Biochemist: How does a small binder grip a helical surface that mixes greasy side chains with serine, threonine and asparagine? That is the problem posed by this STAS domain-containing protein from Kitasatospora albolonga.

The target sequence is: MDTPHITPHPDGWIEPVQLKITTYGTADGAVVVHLAGEISLDEGPNLQDTLAQALEPVLRCLIVDMAEVFFCDSAGLNALLNTRTATTTAGVDLVLTGVGERITRLFWATGTAEVFTVIATVQEALDRPGDGSTP

The starting minibinder, 68 residues long, is: MTKKEAIEIIPDFVDGGKPALFYALKFFVKKYKDDKEFLKELYEVLKEKEDENPNAKEAAEYLEEYLN

The two are predicted to dock like this:
């Protein structure tokens, strides 16, 4: 019986501490950026660049899905804050979804909890009215 | 976040960028304005990094008003 020549991803193995970013658009003028893993000092600039590239002026909403984000440090927080500035300038809503309790505590501990619009799920964020432009 | 935790994370916030650093500093000053020992310790951590990062220098200057 020959051994298959494949390189599978076995369940339960420890993955590298890296941020994985997946971006997709919706029919109603939103872009969802799905984040998985940890947002650390090395990943902050990459995240900020990816969010900036996803941001188009015609968008109603930019949704950052953090449901699979388990760690966020100050670099990640700065990427989100800089993105908020960029979306405000572009007249695009910025919504964070699926923010876990650990990251919520970071927001409260640093005085940034009221800076972001946080919604429980991507679907709920998609269901809200899209008139969040602010001069 | 405890005072001890705040002191431990500030170097990371200096390295992470200016907006988050200043949100945290303003929050700590507001919360702990009567604890001059804590504010001085925070200031000293920032002073240690000021030659390496202009954000640390600006942050230390911000705190000077509250150390008197």
């Amino acid at each position: 019986m020959d051994t298959p020549h494949i390189t599978p991803h076995p369940d339960g193995w420890i993955e590298p501490v890296q941020l994985k970013i997946t971006t997709y658009g919706t029919a109603d003028g939103a872009v969802v950026v799905h984040l998985a893993g940890e947002i650390s000092l090395d990943e902050g600039p990459n995240l900020q660049d990816t969010l900036a590239q996803a941001l188009e002026p015609v968008l109603r909403c930019l949704i950052v899905d953090m449901a699979e984000v388990f760690f966020c440090d100050s670099a990640g927080l700065n990427a989100l804050l800089n993105t908020r500035t960029a979306t405000t300038t572009a007249g695009v809503d910025l919504v964070l979804t699926g923010v876990g309790e650990r990251i919520t505590r970071l927001f409260w501990a640093t005085g940034t909890a009221e800076v972001f619009t946080v919604i429980a799920t991507v679907q709920e964020a998609l269901d809200r009215p899209g008139d969040g432009s602010t001069p | 976040m405890t005072k001890k935790e705040a002191i431990e994370i500030i170097p990371d916030f200096v390295d992470g960028g200016k907006p988050a650093l200043f949100y945290a500093l303003k929050f700590f000053v507001k919360k702990y304005k009567d604890d001059k020992e804590f504010l001085k310790e925070l200031y000293e951590v920032l002073k240690e990094k000021e030659d390496e990062n202009p954000n640390a220098k600006e942050a230390a200057e911000y705190l000077e008003e509250y150390l008197n």

Structural biologist: Every structure and binding outcome here is computed, not measured. Initially, the binder's first helix meets target S74 through D12 and F13. Its second helix lays P19 and Y23 against target L81, A20 against L77, and A24 and F27 against T110.

Biochemist: Would I regret ordering M1W+F13Y+A24L?

Structural biologist: Probably; predicted binding is far worse, with no reliable bound structure. In the parent sequence, M1 touches target A109, while F13 and A24 both meet T110. Every substitution adds bulk, so crowding is plausible, but I can't single one out.

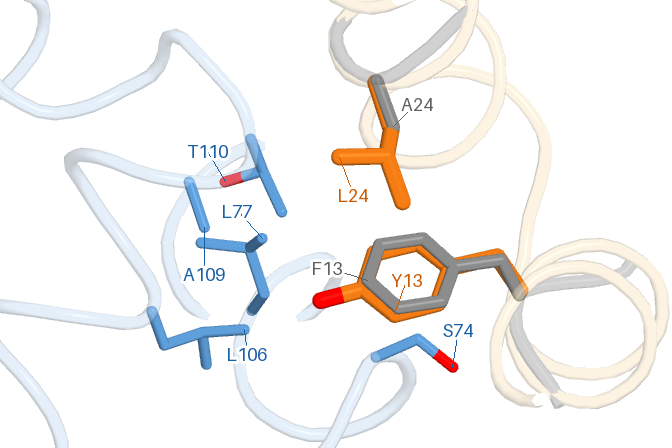
F13Y and A24L overlaid on the parent's pose near target S74, L77 and T110, with old side chains gray, new ones orange and target residues blue. Only one of the repeated predictions is pictured each time, with dashes for its possible hydrogen bonds; a bond that most other predictions lack is treated as absent in the text.

Biochemist: Would you keep Y23E+F27Q or drop it?

Structural biologist: Drop it; modelled binding suffers badly, and no convincing complex forms. Y23 covers target L81, T112 and V115, and F27 covers A109 through G111. Replacing both rings with flexible polar side chains probably sacrifices much of that nonpolar packing.

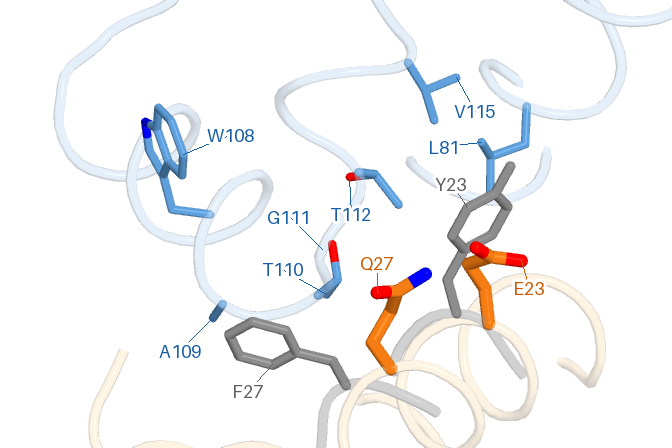
Y23E and F27Q beside target L81, T110, T112 and V115.

Biochemist: True or false: D12N+K18I binds about as well as the parent sequence?

Structural biologist: False; it is predicted to bind worse, and its placement is uncertain. D12 hydrogen-bonds to target S74 through its backbone, which asparagine could also do, and K18 only grazes N78. Those contacts don't explain the decline.

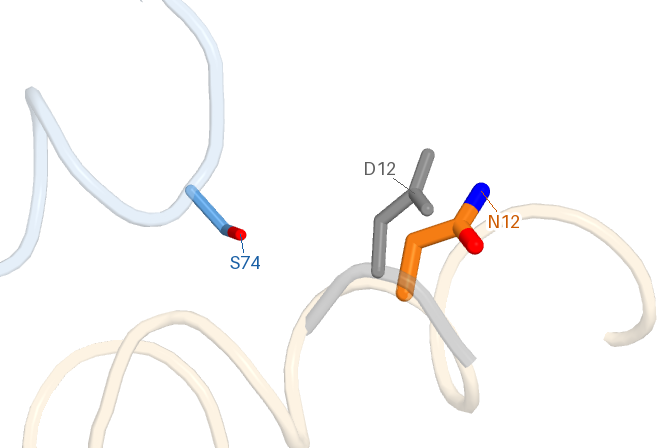
D12N beside target S74.

Biochemist: Is D15E+P19A+Y23H a poorer binder?

Structural biologist: No, it is predicted to be better, and becomes the parent sequence. The longer E15 reaches target L41, whereas D15 has no lasting contact. A19 keeps proline's packing against L81 and adds a backbone hydrogen bond to N78, plausibly because alanine has the amide hydrogen that proline lacks. H23 retains L81 and T112 but loses V115. Binder F13 also gains packing with L77, and A20 with N78. The credit belongs to the set.

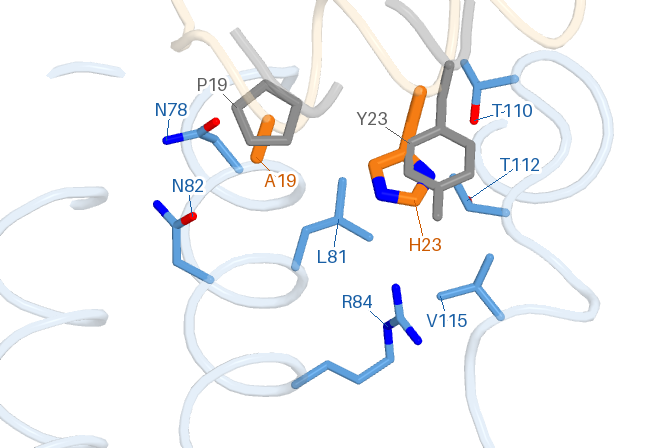
Y23H and P19A near target N78, L81, T112 and V115.

Biochemist: Does E15L+A24K+F28R weaken binding?

Structural biologist: Yes, greatly in the prediction, which finds no dependable docking. E15 rests on target L41, A24 on T110, and F28 brushes A109. Long, positively charged side chains may be hard to accommodate against this uncharged patch, though E15L could contribute too.

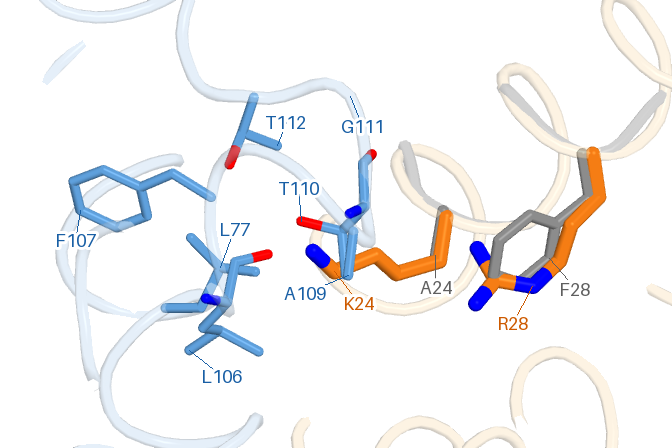
A24K and F28R overlaid on the parent's pose near target L106, A109 and T110.

Biochemist: I'm tempted to skip E15D+A19D+F27Q. Would I miss a better binder?

Structural biologist: No; computed binding falls steeply, leaving no trustworthy arrangement. Position 15 returns to the aspartate that doesn't reach target L41, position 19 would bring charge against L81, and position 27 loses its ring over T110. Any of these might hurt.

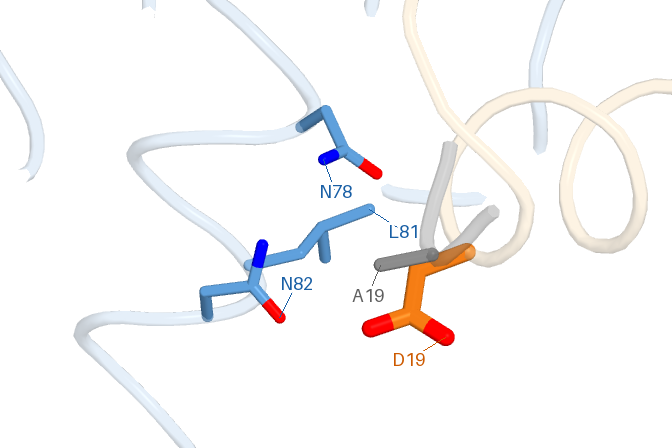
A19D beside target N78, L81 and N82.

Biochemist: Would ordering F13E+K18H+A24G be a mistake?

Structural biologist: Probably; binding is expected to be far worse, and the binder has no well-defined position. F13 lies against target S74, L77 and T110, where glutamate would substitute charge for a nonpolar ring. Glycine removes A24's methyl from T110 and may loosen the helix. K18 bonds to N78 through its backbone, so histidine's effect is unclear.

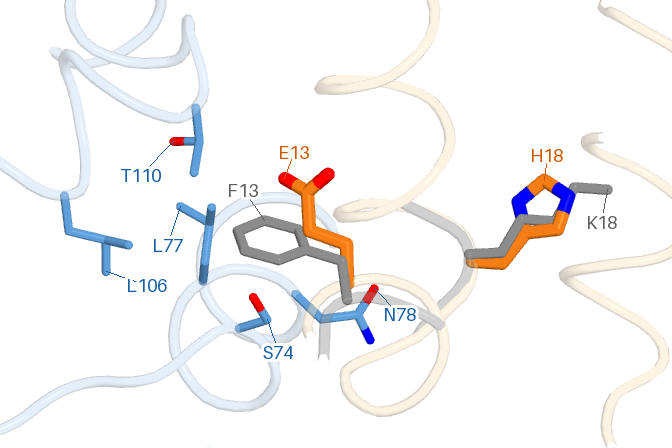
F13E and K18H near target S74, L77, N78 and T110.

Biochemist: Keep or drop A24S+F27I?

Structural biologist: Drop it; predicted binding is much poorer, without a credible complex. Both original residues press on target T110. Serine adds a hydroxyl, while isoleucine stays greasy but is branched rather than flat. I infer that shape or polarity matters even in modest substitutions here.

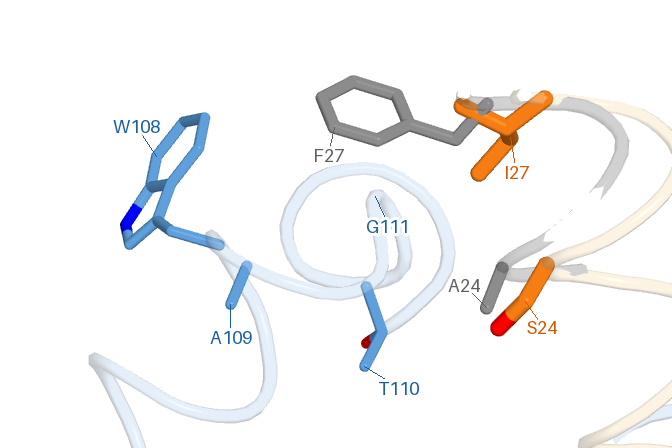
F27I and A24S near target A109, T110 and G111.

Biochemist: F13L+G17E+A19K and the parent sequence bind about equally. True or false?

Structural biologist: False; the variant is modelled as far worse, with no settled binding mode. Leucine may fill F13's space by target S74, L77 and T110 poorly. G17, in the loop skimming N78, may need glycine's flexibility, and K19 would put charge near L81. These possibilities remain entangled.

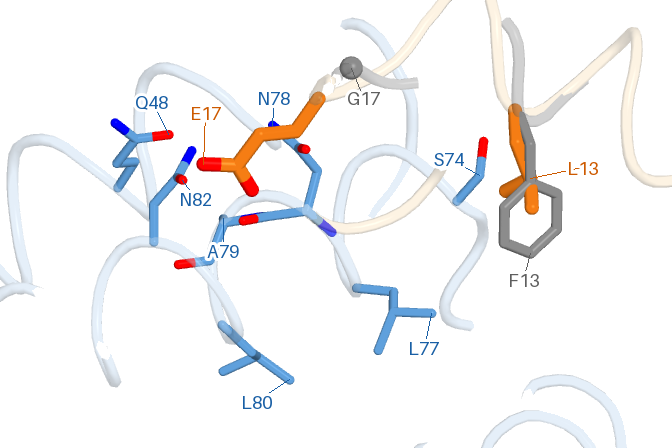
F13L and G17E overlaid on the parent's pose near target S74, L77 and N78.

Biochemist: Is A6V+F28W a poorer binder than the parent sequence?

Structural biologist: No, it is predicted to be far better, and both substitutions carry forward. F28 only brushes target A109, whereas W28 hydrogen-bonds to its backbone. Tryptophan offers an indole NH that phenylalanine lacks, making that bond the likeliest explanation. Position 6 has no lasting target contact before or after, but an indirect contribution remains possible. The gain comes despite binder F13 losing its packing against L77.

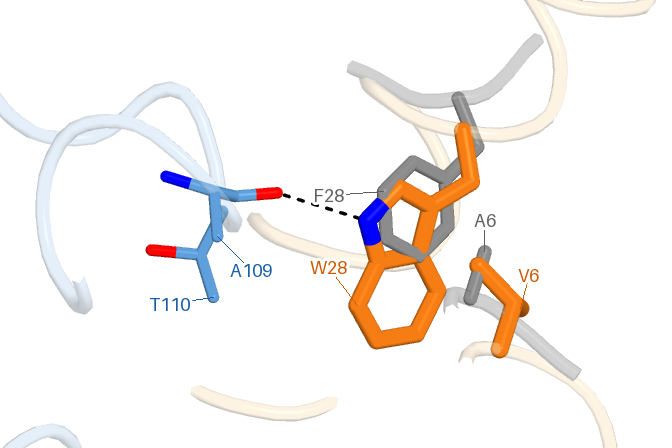
F28W and A6V, with target A109 and T110.

Biochemist: Does I7L+V14I+E65K make a weaker binder?

Structural biologist: Yes, the prediction is weaker. Positions 7 and 14 lie in the binder's first helix and 65 in its fourth. None touches the target consistently, before or after, so the contacts offer no explanation.

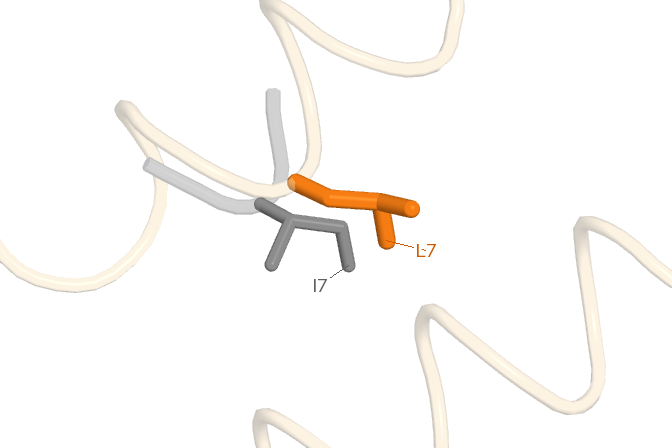
I7L, with no target residue near enough to draw.

Biochemist: If I leave out E8F+E41Q+N55D, am I missing a better binder?

Structural biologist: No, computed binding is about the same, so the parent sequence stays. These positions, in the binder's first, third and fourth helices, make no persistent target contact in either version. Even the added aromatic ring finds no steady partner.

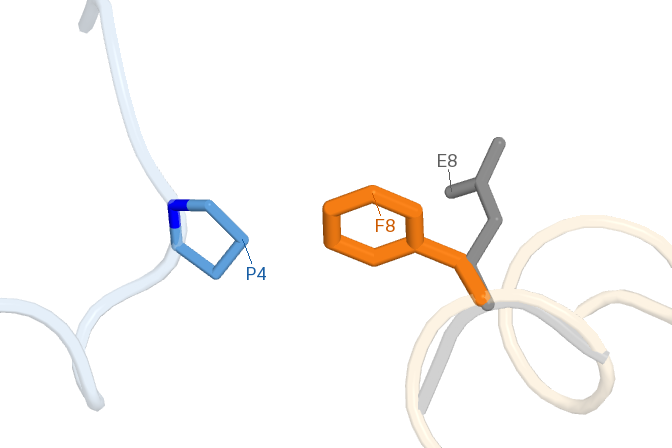
E8F with target P4.

Biochemist: Would I regret ordering M1P+I9M?

Structural biologist: Not really; predicted binding is essentially unchanged, and neither substitution is adopted. P1 preserves methionine's contact with target A109, and M9 newly reaches that residue. Binder D12 gains hydrogen bonds to S74's side chain and backbone, but approaches the similarly negative target D73. Attraction and repulsion may offset each other.

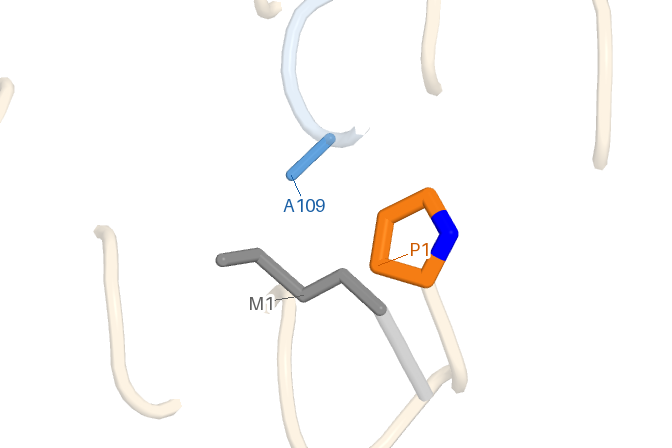
M1P beside target A109.

Biochemist: Would you keep M1D+F13M+A19Q?

Structural biologist: I'd drop it; modelled binding is far worse, although a bound structure persists. D1 loses target A109. M13 still meets S74 and T110, and Q19 keeps N78 and L81 while adding N82. Elsewhere, binder K18 loses its backbone bond to N78, F27 loses A109, and D12 again gains S74 bonds while nearing D73. The losses may outweigh the additions, but no single substitution can be blamed.

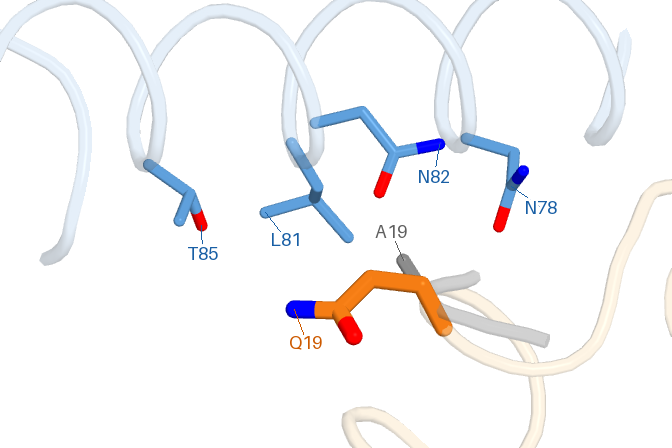
A19Q near target N78, L81 and N82.

Biochemist: True or false: A19P+F27Y binds about like the parent sequence?

Structural biologist: False; predicted binding is far worse, and the docking becomes unreliable. Proline removes the amide hydrogen that A19 can offer target N78, while tyrosine adds a hydroxyl to the ring lying across A109, T110 and G111. The starting design docks with P19, which casts some suspicion on F27Y, though the background differs.

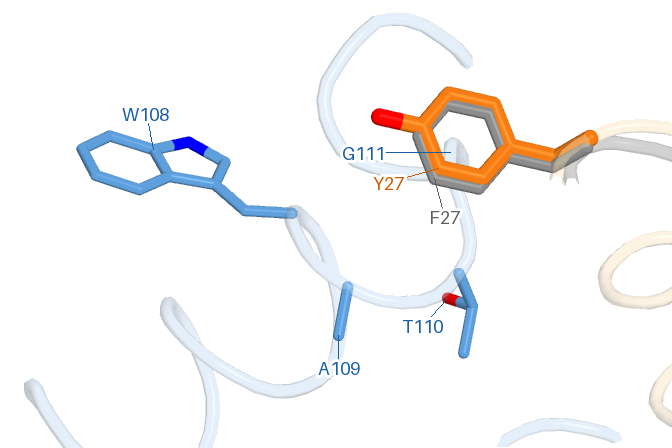
F27Y near target A109, T110 and G111.

Biochemist: Is M1Q+E15G a poorer binder?

Structural biologist: Yes, it is expected to be poorer. Q1 trades packing on target A109 for a glancing contact with W108, and G15 has no side chain to reach L41. Binder A19 also loses L81, while D12 again bonds more closely with S74 and approaches D73. Lost packing is a reasonable explanation.

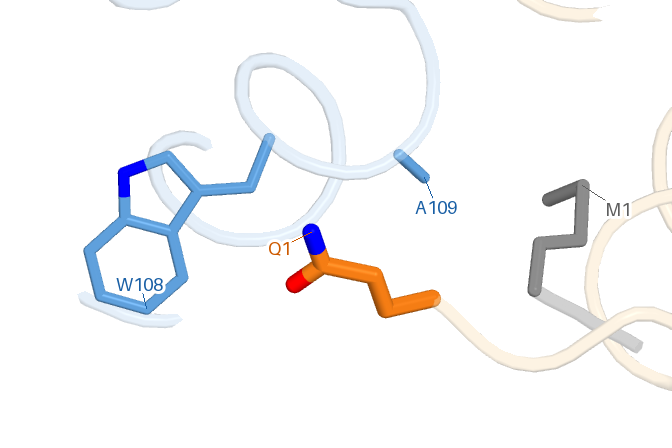
M1Q near target W108 and A109.

Biochemist: Which design comes out best overall?

Structural biologist: The one carrying A6V+D15E+P19A+Y23H+F28W. It is predicted to bind far better than the starting design, with a confidently modelled interface.

Its sequence is: MTKKEVIEIIPDFVEGGKAALFHALKFWVKKYKDDKEFLKELYEVLKEKEDENPNAKEAAEYLEEYLN

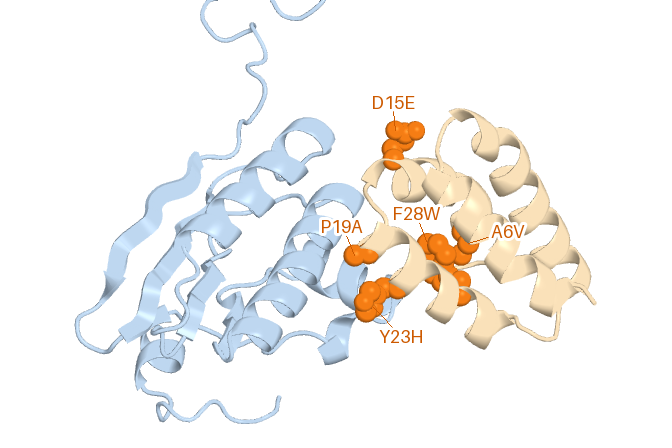
The final complex, with the target pale blue, the binder pale orange and side chains that differ from the start as orange spheres.

Biochemist: So what does this target want from a binder?

Structural biologist: The predictions favor close, largely uncharged packing secured by hydrogen bonds involving backbone groups. Around target A109 through G111, they favor phenylalanine at binder positions 13 and 27, a small alanine at 24, and tryptophan at 28 to bond with A109's backbone. Methionine or proline at position 1 keeps contact with A109.

On the other side, they favor binder backbone bonds from position 12 to target S74 and from 18 through 20 to N78. Alanines at 19 and 20 fit against target L81 and L77, histidine at 23 covers L81 and T112, and glutamate at 15 reaches L41.

They disfavor variants that replace F13, A24 or F27, put charge at 19, or give up the packing at 1 and 15. Substitutions away from the interface aren't automatically harmless either. Because every variant combines substitutions, these preferences are firmer for the combinations than for any single residue.